The surface that the starting nanobody covered on its target, a PepSY domain-containing protein from Fibrella, ran from a helix across a partly acidic, partly hydrophobic loop and onto neighbouring strands. All structures and binding outcomes here were computed, not measured.

Target sequence: MPQLTEQEVIKMAAQALQTHKMGFDPLEGFQARYVENKSLRDGQIDSVWIVSYVTPPSSFDQHDHFMYISDSRGEILYIITQSGYVG

Starting nanobody: QVQLQESGGGLVQAGGSLRLSCAASGNTAHLNGMGWYRQAPGKERELVASIAKNGFTYYADSVKGRFTISRDNAKNTVYLQMNSLKPEDTAVYYCAATTRKYDPFSPSRRERKDYWGQGTQVTVSS

Numbering is sequential along each chain, with no antibody scheme. Mutations always refer to the binder, and the baseline is the best design up to that point.

## Design 1: S50E

In CDR2, S50 hydrogen-bonded to the backbone of target P26 and packed against target P26 and L27. The predicted takeaway for S50E was that binding deteriorated sharply. No reliable pose emerged; glutamate was probably too long and charged for this hydrophobic spot.

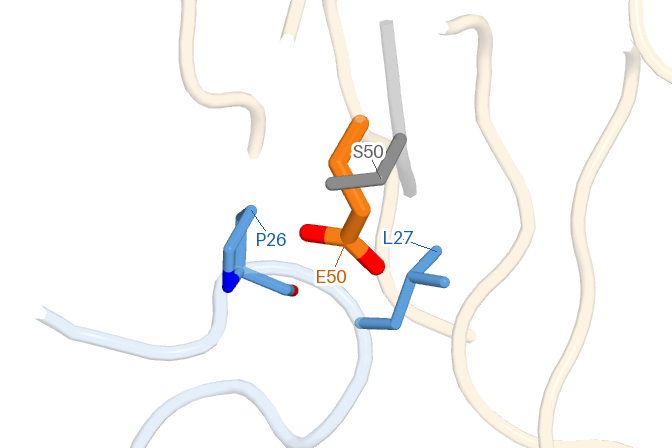
S50E beside target P26 and L27, with the old side chain gray, the new one orange and target residues blue. These views use one predicted model apiece and draw its polar contacts as dashes; only those that persist from model to model count as bonds in the text.

## Design 2: M34Y+F56M+R112Y

M34 (CDR1) grazed target L27, F56 (CDR2) lay against target I10, A14 and F30, and R112 (CDR3) formed salt bridges with target D25 and E28. Carrying these mutations, the binder was predicted to attach far less firmly. Its placement was uncertain, and lost aromatic packing or charge pairing could have contributed.

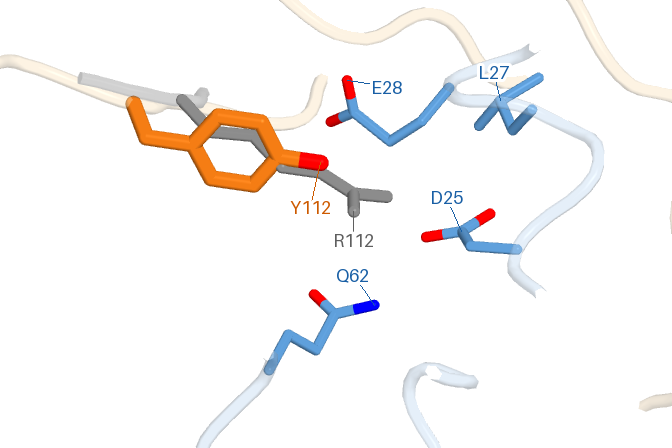
R112Y, overlaid on the earlier pose, with target D25, L27, E28 and Q62.

## Design 3: R112H

Besides its salt bridges, R112 hydrogen-bonded to target Q62. R112H alone gave a worse predicted binder, with no dependable pose. Shorter and mostly neutral, histidine probably could not replace arginine at the acidic loop.

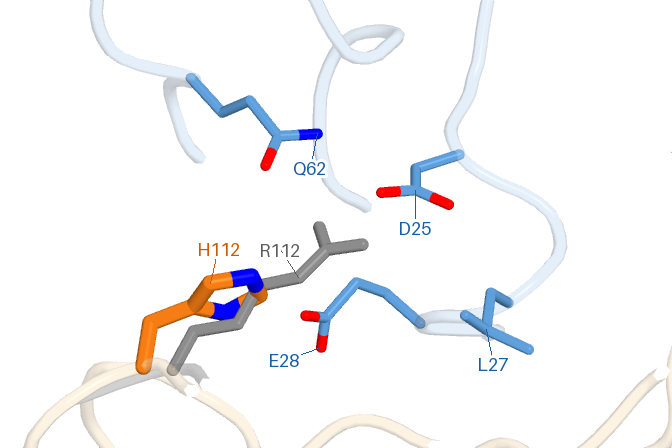
R112H near target D25, L27, E28 and Q62.

## Design 4: N32R+G35I

In CDR1, N32 hydrogen-bonded to the backbone of target E28, and G35 brushed target L27. The computed binding outlook was strongly negative. The complex was not confidently placed; isoleucine may have crowded the space glycine left, though arginine could also have been responsible.

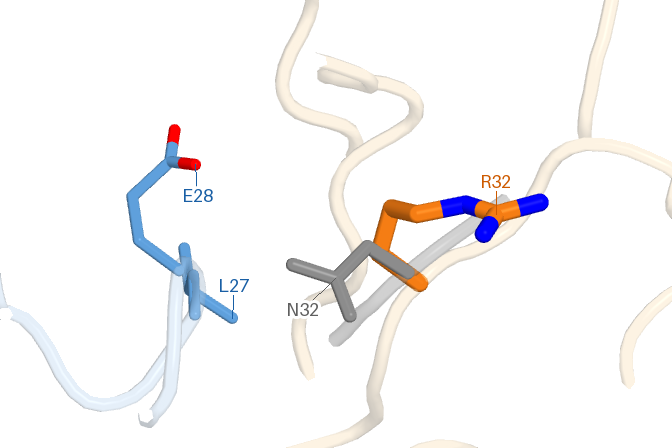
N32R near target L27 and E28.

## Design 5: N32F+F105D+R110L+D114Y

N32 bonded to the target E28 backbone, while F105 (CDR3) rested on target strand residues including R33, I50 and F66. R110 and D114, also in CDR3, had no lasting contacts. Following these mutations, the binder was predicted to bind more strongly and became the baseline.

The pose shifted. F32 packed against target F30 and Q31, D105 paired with target K38 and hydrogen-bonded to target Y68, and Y114 engaged target L27 and E28. L110 stayed free. Added aromatic packing and charge pairing plausibly helped, but no mutation was isolated.

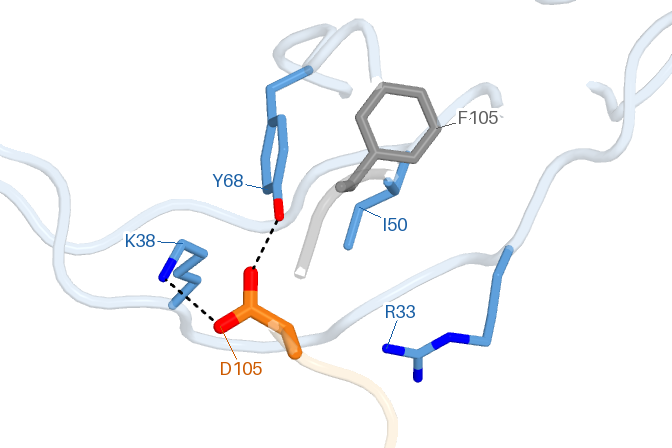
F105D, with the old binder overlaid on the new pose, near target R33, K38, I50 and Y68.

## Design 6: A52T+S108R

Neither A52 (CDR2) nor S108 (CDR3) held a steady target contact. The variant was predicted to gain affinity, and both mutations were kept. T52 only skimmed target P26 to G29, and R108 target F66 and Q82. These light contacts explained little, but the pose moved again, settling binder Y102 against target S52 and F66.

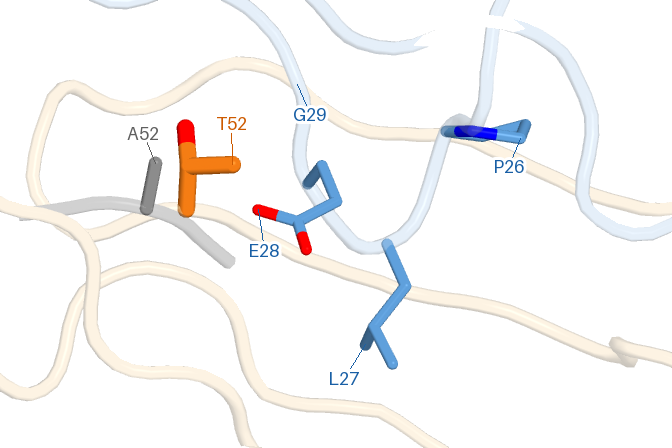
A52T beside target P26, L27, E28 and G29.

## Design 7: G33P+F56S+R100S+Y102W

G33 (CDR1) grazed target L27, and F56 covered target I10, A14, F24 and F30. In CDR3, R100 paired with target E28 and D64, while Y102 hydrogen-bonded to target D64. The takeaway was a steep drop in predicted binding. No trustworthy pose remained, and lost packing, lost charge or proline's rigidity could each have mattered.

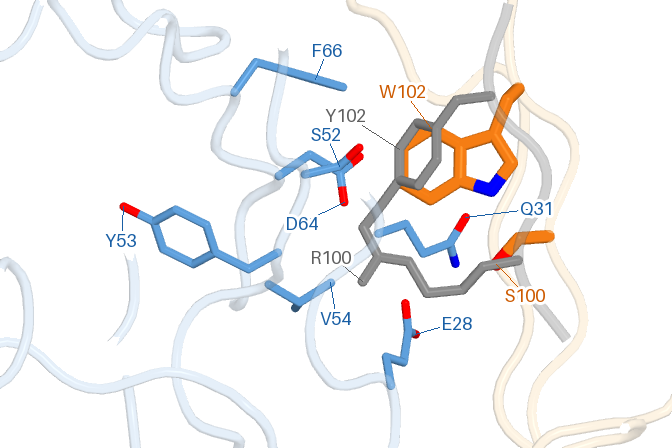
Y102W and R100S among target E28, Q31, S52, V54, D64 and F66.

## Design 8: P107E

The backbone of P107 (CDR3) hydrogen-bonded to target Q82. Carrying P107E, the binder was expected to attach about as firmly, so the baseline stood. Glutamate packed against target F66 and hydrogen-bonded to target Y68, apparently an even trade.

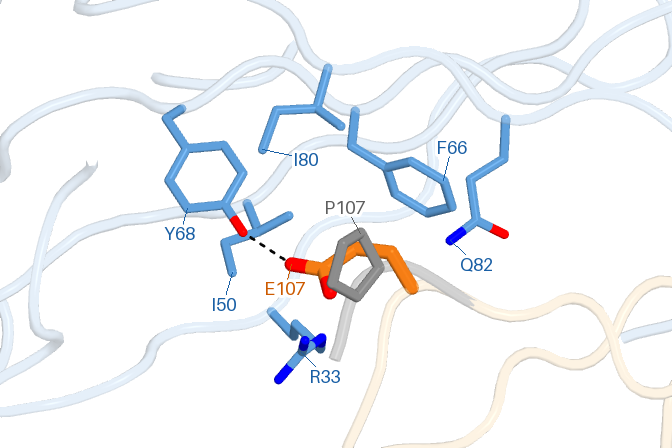
P107E near target F66, Y68 and Q82.

## Design 9: P104G

P104 (CDR3) made only glancing contact with target R33. P104G yielded a better predicted binder and was carried forward. G104 formed a backbone hydrogen bond to target R33. Removing proline's ring frees an amide hydrogen and loosens the backbone, which probably let the loop fit the strand.

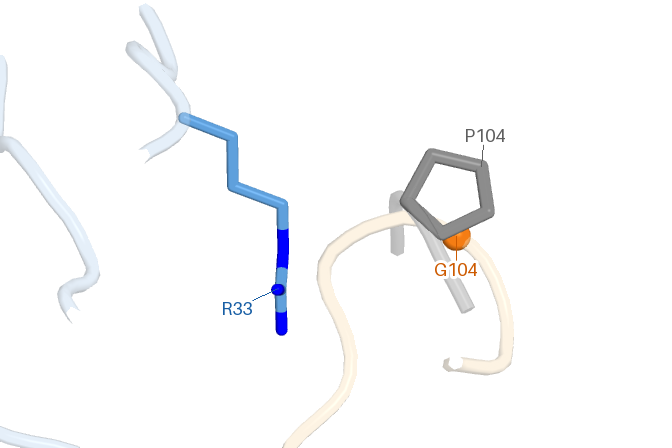
P104G beside target R33.

## Design 10: G35R+R109Y

G35 lightly touched target L27, and R109 (CDR3) formed a salt bridge with target D64. The predicted outlook for binding was markedly negative. With no convincing pose, crowding at binder position 35 and the loss of a charge pair both remained possible causes.

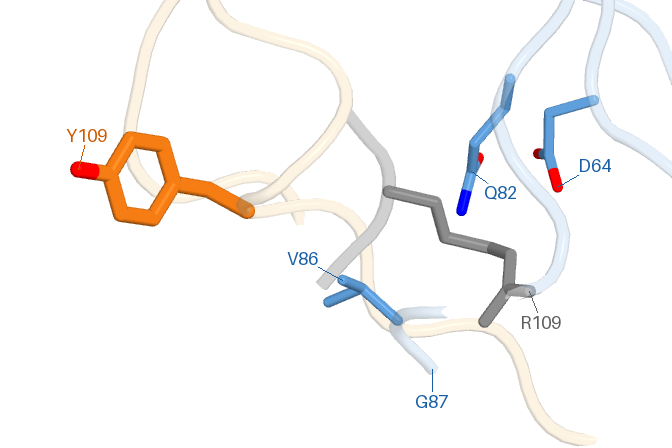
R109Y, overlaid on the earlier pose, with target D64, Q82, V86 and G87.

## Design 11: G33L+G104E+S106E

G33 brushed target L27, while G104 and S106 (CDR3) made backbone hydrogen bonds to target R33. Following these mutations, modelled binding was much weaker. The binder had no settled placement; filling both glycine positions may have disturbed the close backbone approach.

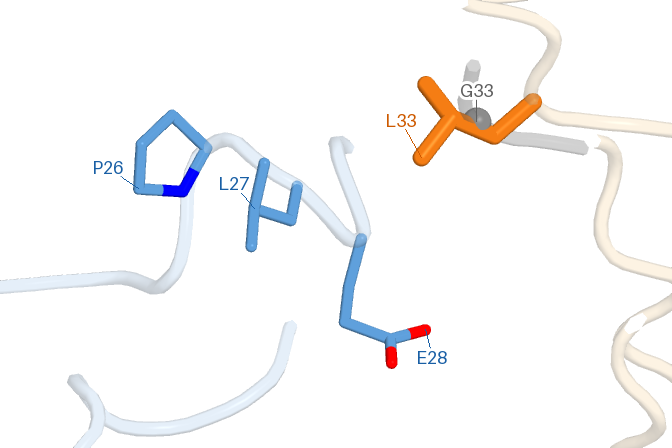
G33L near target P26, L27 and E28.

## Design 12: K53S+Y102E+K113V

Y102 packed against target R33, S52, D64 and F66, whereas K53 (CDR2) and K113 (CDR3) had no persistent contacts. This variant was predicted to gain affinity and became the baseline.

None of the new residues touched the target steadily. The pose shifted, binder R100 let go of target E28, and binder K101 gained a backbone hydrogen bond to target Q31 and packing on target V54. The benefit may have come indirectly, through rearrangement of CDR3.

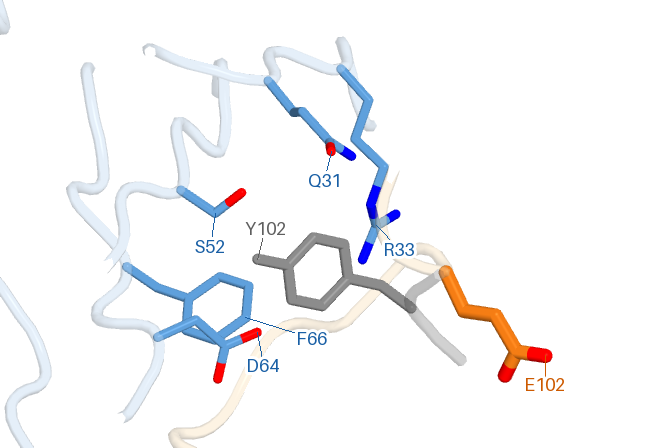
Y102E near target Q31, R33, S52, D64 and F66.

## Design 13: S50V+G104W+L110Y

S50 and G104 hydrogen-bonded to target P26 and R33, respectively. L110 now lay against target V54, H63 and D64, with a backbone bond to target Q62. The computed takeaway was that binding deteriorated. V50 and W104 packed against the target without those hydrogen bonds, and Y110 made only faint contact. Extra bulk apparently failed to replace the lost interactions.

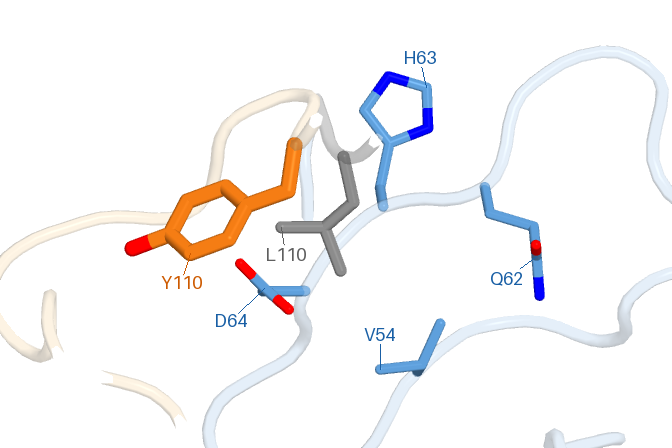
L110Y near target V54, Q62, H63 and D64.

## Design 14: G35S+R108Q+R112S

G35 grazed target L27, R108 now gripped target D64 through a salt bridge and backbone bonds, and R112 rested on target P57 and Q62. Carrying these mutations, the binder was predicted to attach much less firmly. S35 still grazed target L27, but Q108 scarcely reached target D64 and S112 lost contact, suggesting that losing the arginines was costly.

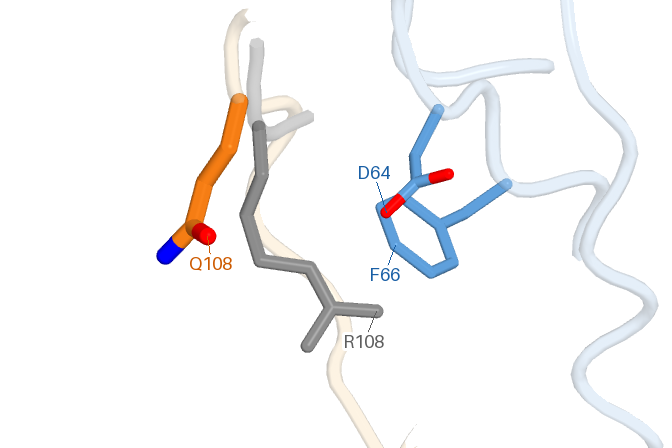
R108Q near target D64 and F66.

## Design 15: F32Y+T98V+R108S+L110I

F32 packed against target E28, F30 and Q31, and T98 (CDR3) against target L27 and E28. R108 and L110 held the target strand around D64. The combination made a far worse predicted binder. Y32 and V98 stayed close to their previous partners, but S108 disengaged and I110 lacked the backbone bond to target Q62. The weakened strand contacts were a plausible cause.

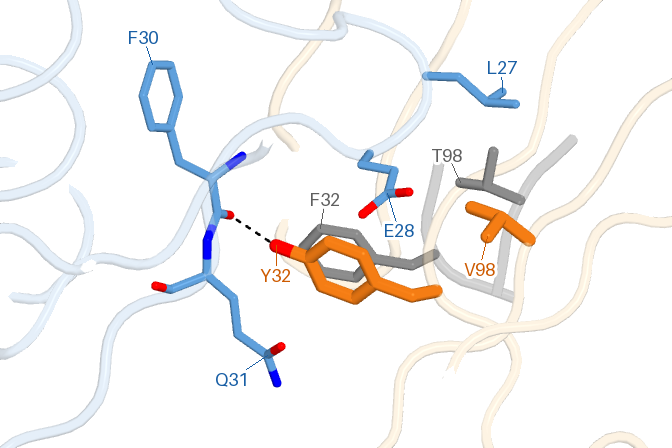
F32Y and T98V beside target L27, E28, F30 and Q31.

## Design 16: R100I

R100 packed only against target Q31. The binding outlook for R100I was, by prediction, strongly negative. I100 hardly reached target Q31, and binder R108 lost its packing on target D64. Such small changes did not fully explain the drop; arginine's length or charge may have supported the CDR3 conformation.

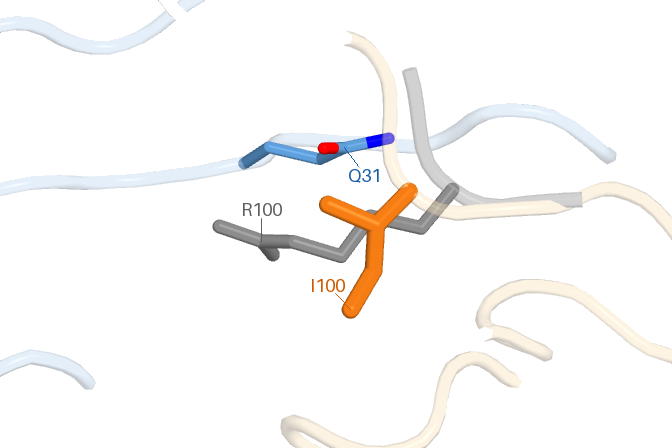
R100I beside target Q31.

## Design 17: S50T+D105Y

S50 bonded to the target P26 backbone, and D105 paired with target K38. Following these mutations, the binder was expected to bind about as strongly as before, and the baseline stayed. T50 retained a hydroxyl and its hydrogen bond. Y105 exchanged the salt bridge for packing on target R33, K38 and I50, which may have compensated.

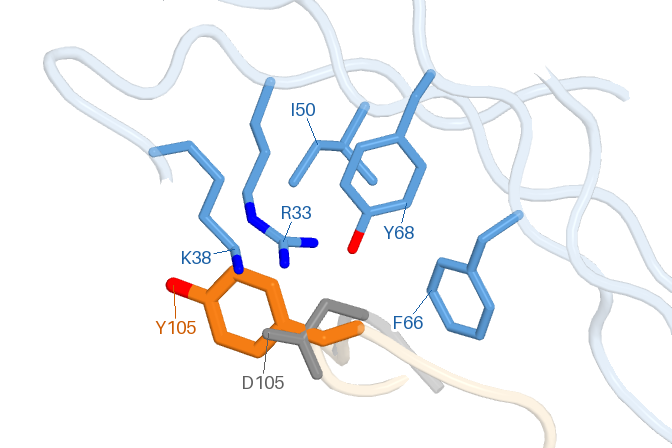
D105Y near target R33, K38, I50, F66 and Y68.

## Design 18: F56Y+S106D+R108K

F56 packed against target I10, F24, G29 and F30, S106 skimmed target D64 and F66, and R108 held target D64. The variant was predicted to lose affinity. Y56 kept most of its packing and D106 remained peripheral, but K108 lost the bonds to target D64. Positive charge alone may have been insufficient, although that mutation was not isolated.

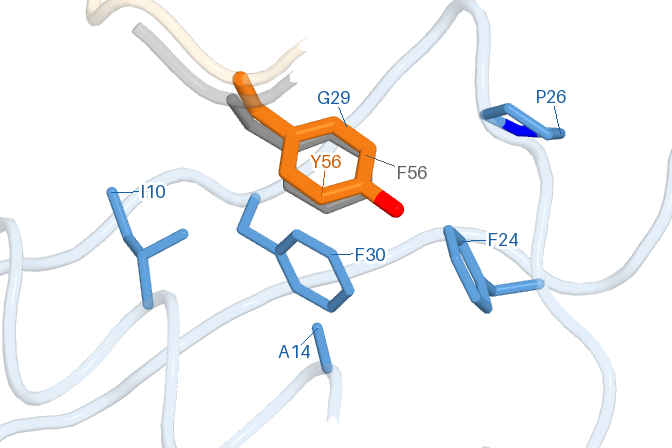
F56Y among target I10, A14, F24, P26, G29 and F30.

## What the predictions favored

Design 12 was the best overall, predicted to bind far better than the start, with a confidently modelled interface. It carried N32F+A52T+K53S+Y102E+P104G+F105D+S108R+R110L+K113V+D114Y.

Final sequence: QVQLQESGGGLVQAGGSLRLSCAASGNTAHLFGMGWYRQAPGKERELVASITSNGFTYYADSVKGRFTISRDNAKNTVYLQMNSLKPEDTAVYYCAATTRKEDGDSPRRLERVYYWGQGTQVTVSS

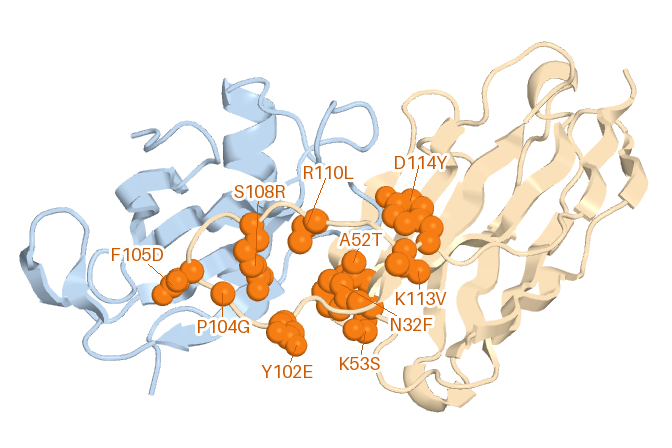
The final complex, with the target pale blue, the binder pale orange and side chains that differ from the start as orange spheres.

At the target's helix and loop, the predictions favored aromatic packing from binder F32 and F56 around target F30, and a small hydroxyl side chain at binder position 50 for the target P26 backbone. Along the strands, they favored a close-fitting CDR3: binder R100 and K101 at target Q31, G104 at target R33, and aspartate or tyrosine at position 105 by target K38. Binder R108, R109, L110 and R112 covered the target stretch from P57 to D64, supplying arginines for its acids and leucine for target V54.

The clearest changes to avoid, each predicted to weaken binding on its own, were S50E, R100I and R112H. Replacing binder G33, G35, F56 or R108, or enlarging G104, also accompanied predicted losses, though always alongside other mutations.